Mutating an antibody Fv against a Streptomyces peptidoglycan-binding domain-containing protein

Target sequence: GSPSPSVSPSPGRSATSAGASTGSSAAGANEADDSRLVVPKTLRVGDDDPEVTELQLRLRQLGIYTGDIDQNFDDQVEQAVIVYQNTRGITKDKEEPGVYGLVTRQRLETETKEP

Starting Fv, with heavy and light chains each numbered sequentially: VH: DVQLQESGPSLVKPSQTLSLTCSVTGDSISSSFWSWIRKFPGNRLEYMGYVGSNGKTYYNPSLKSRISITRDTSKNQYYLDLNSVTTEDTATYYCANYGMDYWGQGTLVTVSA VL: DIVLTQSPATLSVTPGNSVSLSCRASQSVDLKLHWYQQKSHESPRLLIKAVTYRMSGIPSRFSGSGSGTDFTLSINSVETEDFGMYFCQQSFGSTRTFGGGTKLEIK

Structure prediction before any mutation:
Amino acid sequence: GSPSPSVSPSPGRSATSAGASTGSSAAGANEADDSRLVVPKTLRVGDDDPEVTELQLRLRQLGIYTGDIDQNFDDQVEQAVIVYQNTRGITKDKEEPGVYGLVTRQRLETETKEP
Amino acid sequence: DVQLQESGPSLVKPSQTLSLTCSVTGDSISSSFWSWIRKFPGNRLEYMGYVGSNGKTYYNPSLKSRISITRDTSKNQYYLDLNSVTTEDTATYYCANYGMDYWGQGTLVTVSA
Amino acid sequence: DIVLTQSPATLSVTPGNSVSLSCRASQSVDLKLHWYQQKSHESPRLLIKAVTYRMSGIPSRFSGSGSGTDFTLSINSVETEDFGMYFCQQSFGSTRTFGGGTKLEIK
């Protein structure tokens, strides 16, 4: 067998979002030039992505996540995101519980240091 | 949309290894974790384990000495091997993504002499 | 392992009436309690995630509630398509576990 050619973050572009109108750049991992302003990824349980490492480290700064720093969005990371969302009043109307989307990311990045 | 489909034998003899394949379409398996679940006669569901991208696996402690979950990213498939089966392993086997919001159709495996 | 106990085992209902299905956990699972539906000869279908979050495409007559160790799936005005098995599932512990299920059947 060969390694898979694509490692795509599972956010399926939050394609489940009502907006579902994000243009599709078929560019590979380096699509940044086409978009100029890259929309931050939405991360969720099951994702294996370098941005999960940053999420894990930021949640550790707040004492909310005590698991491994391994870029794997497992049940423990999801639990930590849910705890963070609850303690900051991010309700299910603003973001899906356990999903690290734009709302949760903006709040977390405001109150933590870039690792 | 992600689609998953189980394949493998429907009948396995006791003491043999039960080997199943899950074929995934609609997304690459390399960026996610993938699960196996089984349902026994009588409607009891059991989470068997998962495989991830960095060699990370999790196996239900009740199965840990008998279970192996592996993947082949070039085929976009992942696999269940359950060793030394007994009739108590008769069940419908499902593959699913880690979040368990996408499931295969399930495949009934009967273990009998 | 965290044990999930569902009751009743079987619930008979006339379409149009409302029902509540119970799931009790042996210890707190925080918000990591989920509900699945499984109809005959089908795969499980995730209905409600994290106690109250209804998945896309699930009718609004389904709702979830609860806290601590006691959780409820409510179906307002049951329709004939709703008959089948319902399972709760937790993802808080080191091993994911399911409840024993409630069979919803026509009265």

Nothing here was tested in an assay, and all structures and effects on binding are a model's predictions.

The first design put isoleucine in place of light Tyr53 and proline in place of light Arg96. It was predicted to bind far worse than the starting Fv, which remained the template, the best design so far. Tyr53 had rested against target Glu96 and Pro97, and Arg96 had formed a salt bridge with target Asp75. The mutant could not be placed reliably, so its contacts are unknown, but proline cannot supply that charge and isoleucine lacks tyrosine's flat ring.

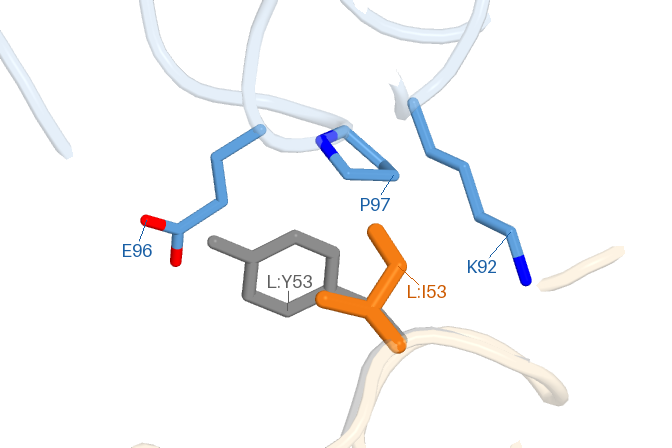
Light Ile53 is overlaid on the template's pose near target Lys92, Glu96 and Pro97, with the old side chain gray, the new one orange and target residues blue. The close-ups each come from a single predicted structure, whose polar contacts are dashed; the description keeps to bonds found in a majority of the models.

Methionine in place of heavy Phe33, with glycine in place of heavy Ser53, was computed to be neutral, and the template stayed. Met33 kept the backbone hydrogen bond to target Gly46 but no longer lay against target Asp48 or Phe73. Gly53 replaced serine's hydrogen bond to target Asp48 with backbone bonds to Asp48 and Asn72. As the pose shifted, heavy Arg71 gained a salt bridge to target Asp48 while light Lys49 lost its bonds to target Glu78 and Pro97, so gains and losses may have cancelled.

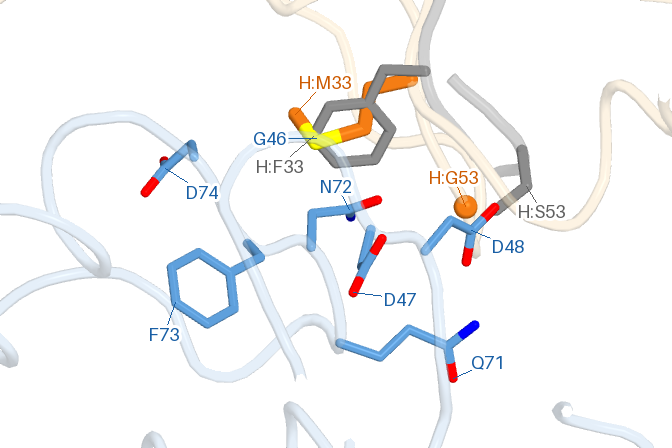
Heavy Met33 and Gly53 are shown with target Gly46, Asp48, Asn72 and Phe73.

Next came threonine in place of heavy Phe33, tyrosine in place of heavy Asn54, aspartate in place of heavy Lys56 and histidine in place of light Lys32. The set was computed to be highly unfavorable and was dropped. No dependable pose emerged. Lys56 had formed salt bridges with target Asp70 and Asp74, which would probably repel an aspartate, although the other mutations may share the blame.

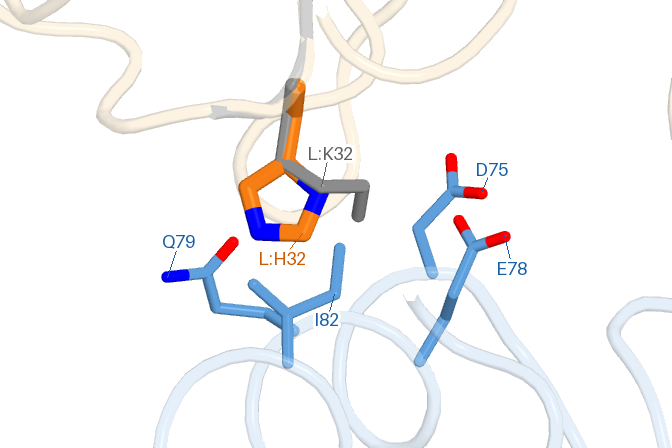
Light His32 is overlaid on the template's pose beside target Asp75, Glu78 and Gln79.

With threonine in place of heavy Ser53 and leucine in place of light Phe92, the Fv was predicted to bind worse, and neither mutation was kept. It adopted a different pose. Thr53 met target Ile69 and Asp70 instead of Asp48, and Leu92 met target Pro40 instead of Gln79. Threonine's extra methyl group may have been hard to fit at the original site.

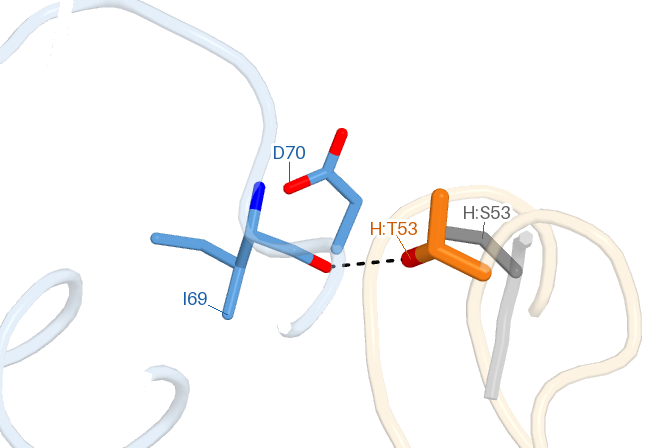
Heavy Thr53 is shown near target Ile69 and Asp70, with the old binder overlaid on the new pose.

Another design carried threonine in place of heavy Ser30 and tryptophan in place of heavy Phe33. Predicted binding was far worse, so the template stood. Ser30 had only grazed target Asp48, whereas Phe33 had sat among target Gly46, Asp48, Asn72, Phe73 and Asp74. The mutant's pose was uncertain, but tryptophan may be too bulky for that site.

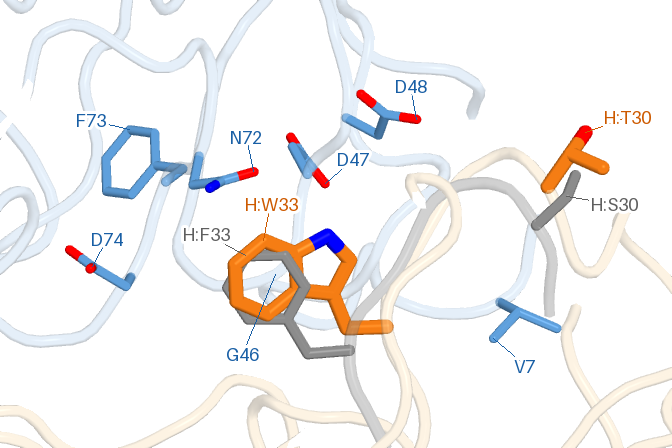
Heavy Trp33 and Thr30 are shown with target Gly46, Asp48, Asn72 and Asp74.

Tryptophan in place of heavy Phe33 was then combined with arginine in place of heavy Ser28, tyrosine in place of heavy Ser31 and isoleucine in place of light Arg96. This was also computed to be highly unfavorable and was discarded, with no trustworthy pose to inspect. Ser28 had made no lasting contact, and Ser31 had bonded to target Asp48 backbone to backbone. The design repeated two earlier suspects, a bulky heavy residue 33 and removal of the charge facing target Asp75, without separating them.

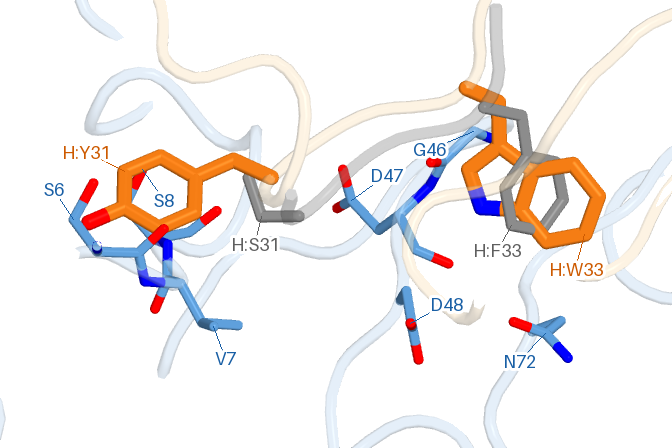
Heavy Trp33 and Tyr31 are overlaid on the template's pose near target Gly46, Asp48 and Asn72.

Glycine in place of heavy Ser53, with methionine in place of light Lys32, was predicted to bind far better and became the template. Gly53 only brushed target Asp48. Met32 gave up lysine's salt bridge to target Glu78 and hydrogen bond to the Asp75 backbone, yet still lay against Glu78 and Gln79. Light Ser91 gained contact with target Asp75, while light Ala50 drew away from target Pro97. Methionine may fill this spot on the helix without the cost of stripping water from a charge, though neither mutation was tried alone.

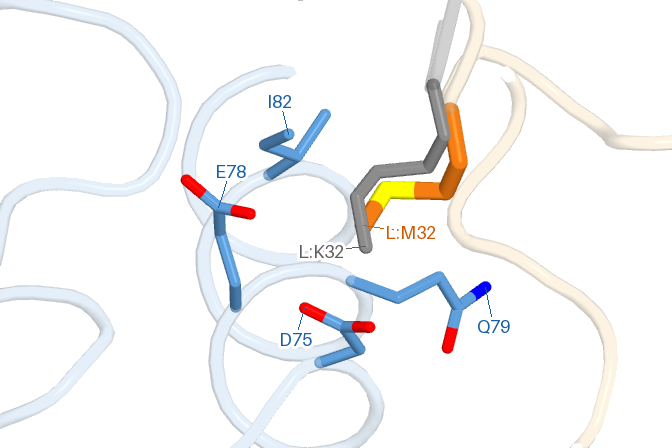
Light Met32 is shown beside target Asp75, Glu78, Gln79 and Ile82.

The following design placed valine in place of heavy Ile29, methionine in place of heavy Phe33, asparagine in place of light Asp30 and serine in place of light Gly93. It was computed to be favorable, and all four mutations entered the template. Val29 and Ser93, like their predecessors, made no lasting target contact, and Asn30 lost aspartate's hydrogen bond to target Gln79. Met33 kept its contacts with target Gly46, Asn72 and Asp74. In a shifted pose, heavy Gly53 bonded to target Asn72, heavy Asn54 bonded to the target Asp70 backbone, and heavy Lys56 settled against target Asn72. The benefit may have come from this closer seating of CDR-H2, the second heavy-chain loop.

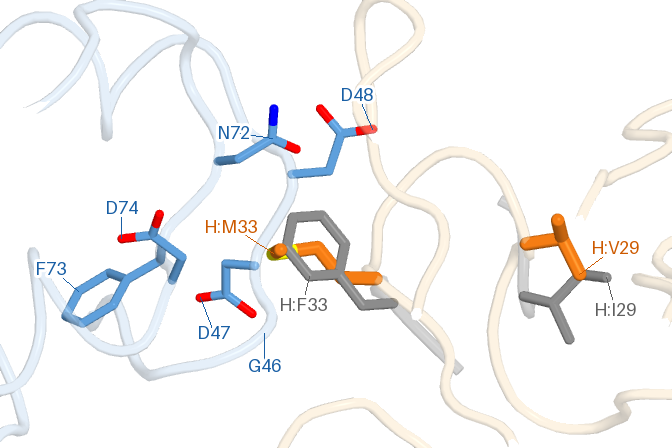
Heavy Met33 and Val29 are shown with target Gly46, Asp48, Asn72 and Asp74.

Tyrosine in place of heavy Ser32 and arginine in place of light Tyr53 were together predicted to bind worse, leaving the template unchanged. Ser32 had hardly reached the target, while Tyr32 touched target Ser2 and Asp47. Arg53 formed a salt bridge with target Glu96, but lost tyrosine's contacts with target Lys92 and Pro97 and came near the like charge of target Arg44. Light Lys49 also lost its bonds to target Glu96 and Pro97, so the new salt bridge seems to have cost more than it brought.

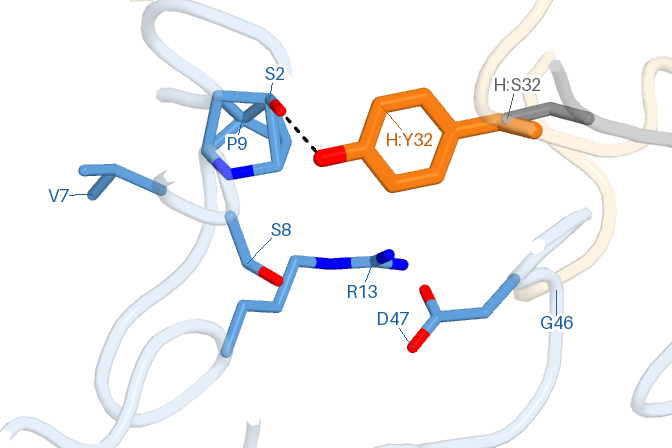
Heavy Tyr32 is shown near target Ser2, Gly46 and Asp47.

For glutamine in place of light Leu31 and glycine in place of light Ser91, the computed effect was negligible, and the template was retained. Gln31 preserved the contact with target Ile82 and added a hydrogen bond to target Asn86, while Gly91 lost most of serine's contact with target Asp75. These changes may have offset each other.

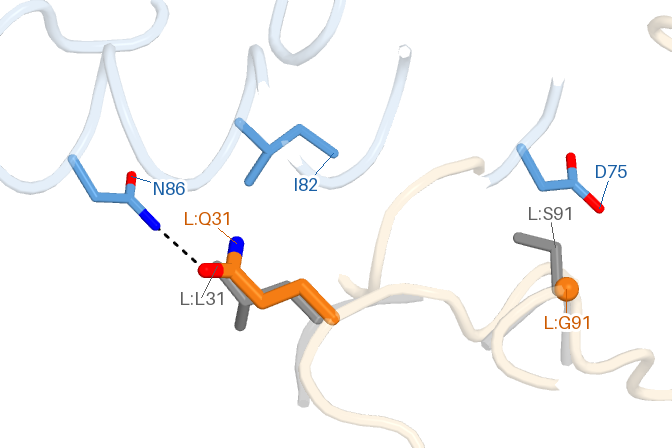
Light Gln31 and Gly91 are shown with target Asp75, Ile82 and Asn86.

A design with lysine in place of both light Tyr53 and light Ser91 was predicted to bind far worse and was set aside. It had no reliable pose. Lys53 removed the ring that had lain against target Lys92, Glu96 and Pro97. Lys91 might have complemented target Asp75, but light Arg96 already paired with that residue, and a long, charged neighbor may have crowded it.

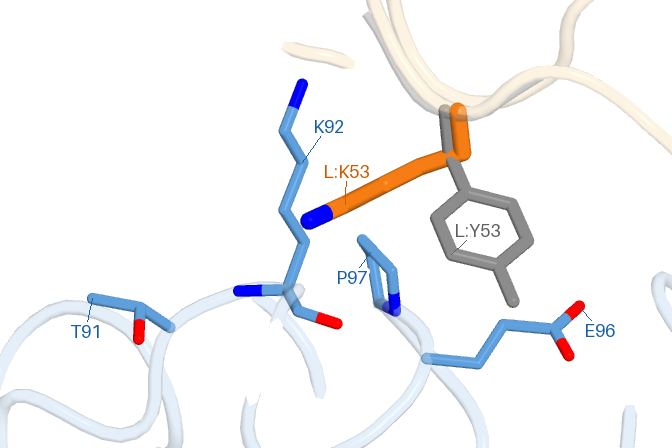
Light Lys53 is overlaid on the template's pose near target Lys92, Glu96 and Pro97.

Tyrosine in place of heavy Ser32 returned, now with valine in place of light Ser56. Predicted binding was about the same, and the template held. The pose shifted and Tyr32 touched target Asp47, while light residue 56 stayed clear of the target. Since Tyr32 was tolerated here, light Arg53 was the likelier cause of the earlier decline.

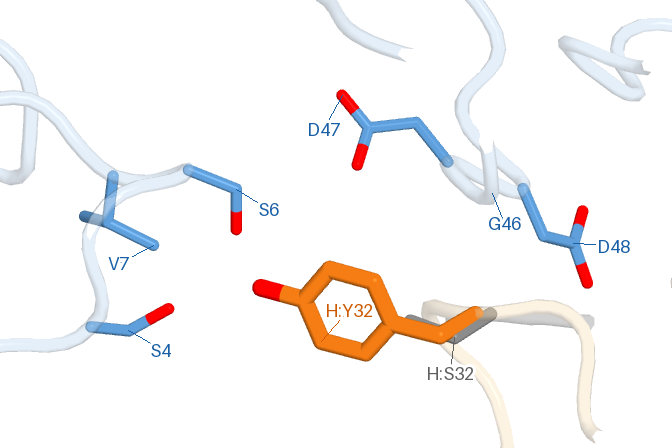
Heavy Tyr32 is shown beside target Gly46, Asp47 and Asp48.

Arginine in place of heavy Tyr98, with isoleucine in place of light Met55, was computed to be highly unfavorable and was not adopted. Light residue 55 made no lasting contact in either form. Tyr98, in CDR-H3, had nestled against target Val45, Gly46, Asp74 and Asp75, hydrogen bonding to both the side chain and backbone of Asp75. Arg98 kept only the Gly46 contact and a salt bridge to Asp75. The pose shifted, breaking heavy Asn54's bond to target Asp70 and heavy Lys56's to target Asp74. Even at this acidic site, a complementary charge apparently could not replace a well-fitted ring.

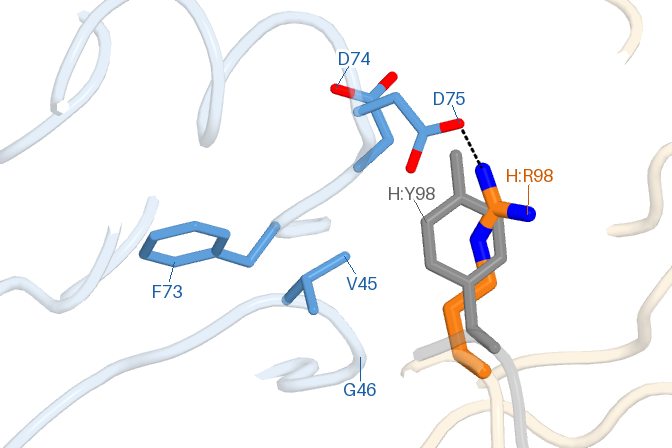
Heavy Arg98 is shown with target Val45, Gly46, Asp74 and Asp75.

In the light chain, leucine went in place of both Lys49 and Ala50, phenylalanine in place of Tyr53 and tyrosine in place of Phe92. The result was predicted to bind far worse and was not kept. Its pose could not be determined. Lys49 had formed salt bridges with target Glu78 and Glu96 and a hydrogen bond to the Pro97 backbone, none of which leucine's side chain can make. That is a plausible cause, though the added bulk at light position 50 or either ring change could have contributed.

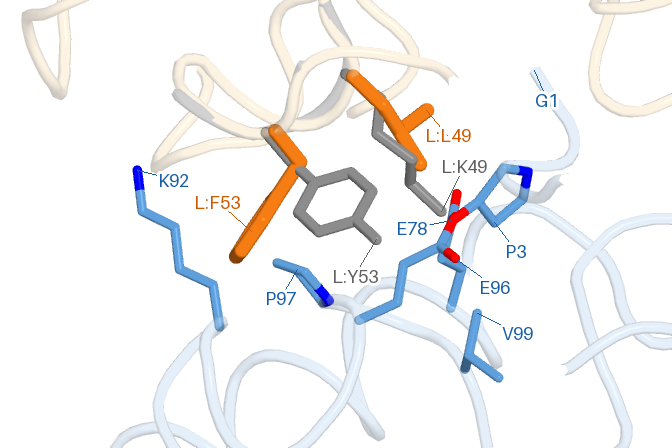
Light Phe53 and Leu49 are overlaid on the template's pose near target Glu78, Glu96 and Pro97.

Tyrosine in place of heavy Ser32, paired with leucine in place of light Phe92, was computed to be neutral and did not replace the template. In a shifted pose, Tyr32 touched target Pro11 and Asp47 and bonded to the Pro11 backbone, while Leu92 kept little of phenylalanine's contact with target Gln79. Tyr32 had found different partners in each design, suggesting that it had no well-defined site.

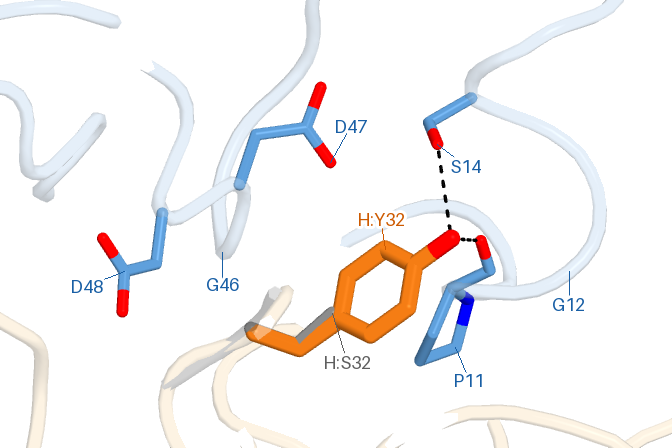
Heavy Tyr32 is shown near target Pro11 and Asp47, with the old binder overlaid on the new pose.

The best design overall carried heavy Val29, Met33 and Gly53 with light Asn30, Met32 and Ser93. It had a confidently modelled interface and was predicted to bind far better than the starting Fv.

Final sequence: VH: DVQLQESGPSLVKPSQTLSLTCSVTGDSVSSSMWSWIRKFPGNRLEYMGYVGGNGKTYYNPSLKSRISITRDTSKNQYYLDLNSVTTEDTATYYCANYGMDYWGQGTLVTVSA VL: DIVLTQSPATLSVTPGNSVSLSCRASQSVNLMLHWYQQKSHESPRLLIKAVTYRMSGIPSRFSGSGSGTDFTLSINSVETEDFGMYFCQQSFSSTRTFGGGTKLEIK

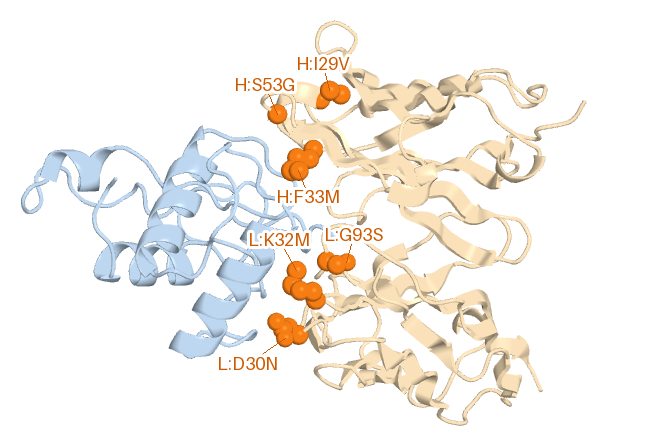
The final complex is shown with the target pale blue, the binder pale orange and the side chains that differ from the start as orange spheres.

Against this target, the predictions favored keeping positive charges that already met acidic residues: heavy Lys56 at target Asp70 and Asp74, light Lys49 at target Glu78 and Glu96, and light Arg96 at target Asp75. They also favored tyrosine at heavy position 98, against target Val45, Gly46, Asp74 and Asp75, and at light position 53, against target Lys92, Glu96 and Pro97. The best design had uncharged methionine at light position 32 along the target's helix, methionine at heavy position 33 by target Gly46, and glycine at heavy position 53, whose backbone bonded to target Asp48 and Asn72.

The predictions argued against tryptophan at heavy position 33, threonine at heavy position 53, removing the charge from those three positive residues, and exchanging either tyrosine for a charged residue. Because every design combined mutations, these preferences remain inferences, but together they suggest that this acidic surface rewards close fit more than added positive charge.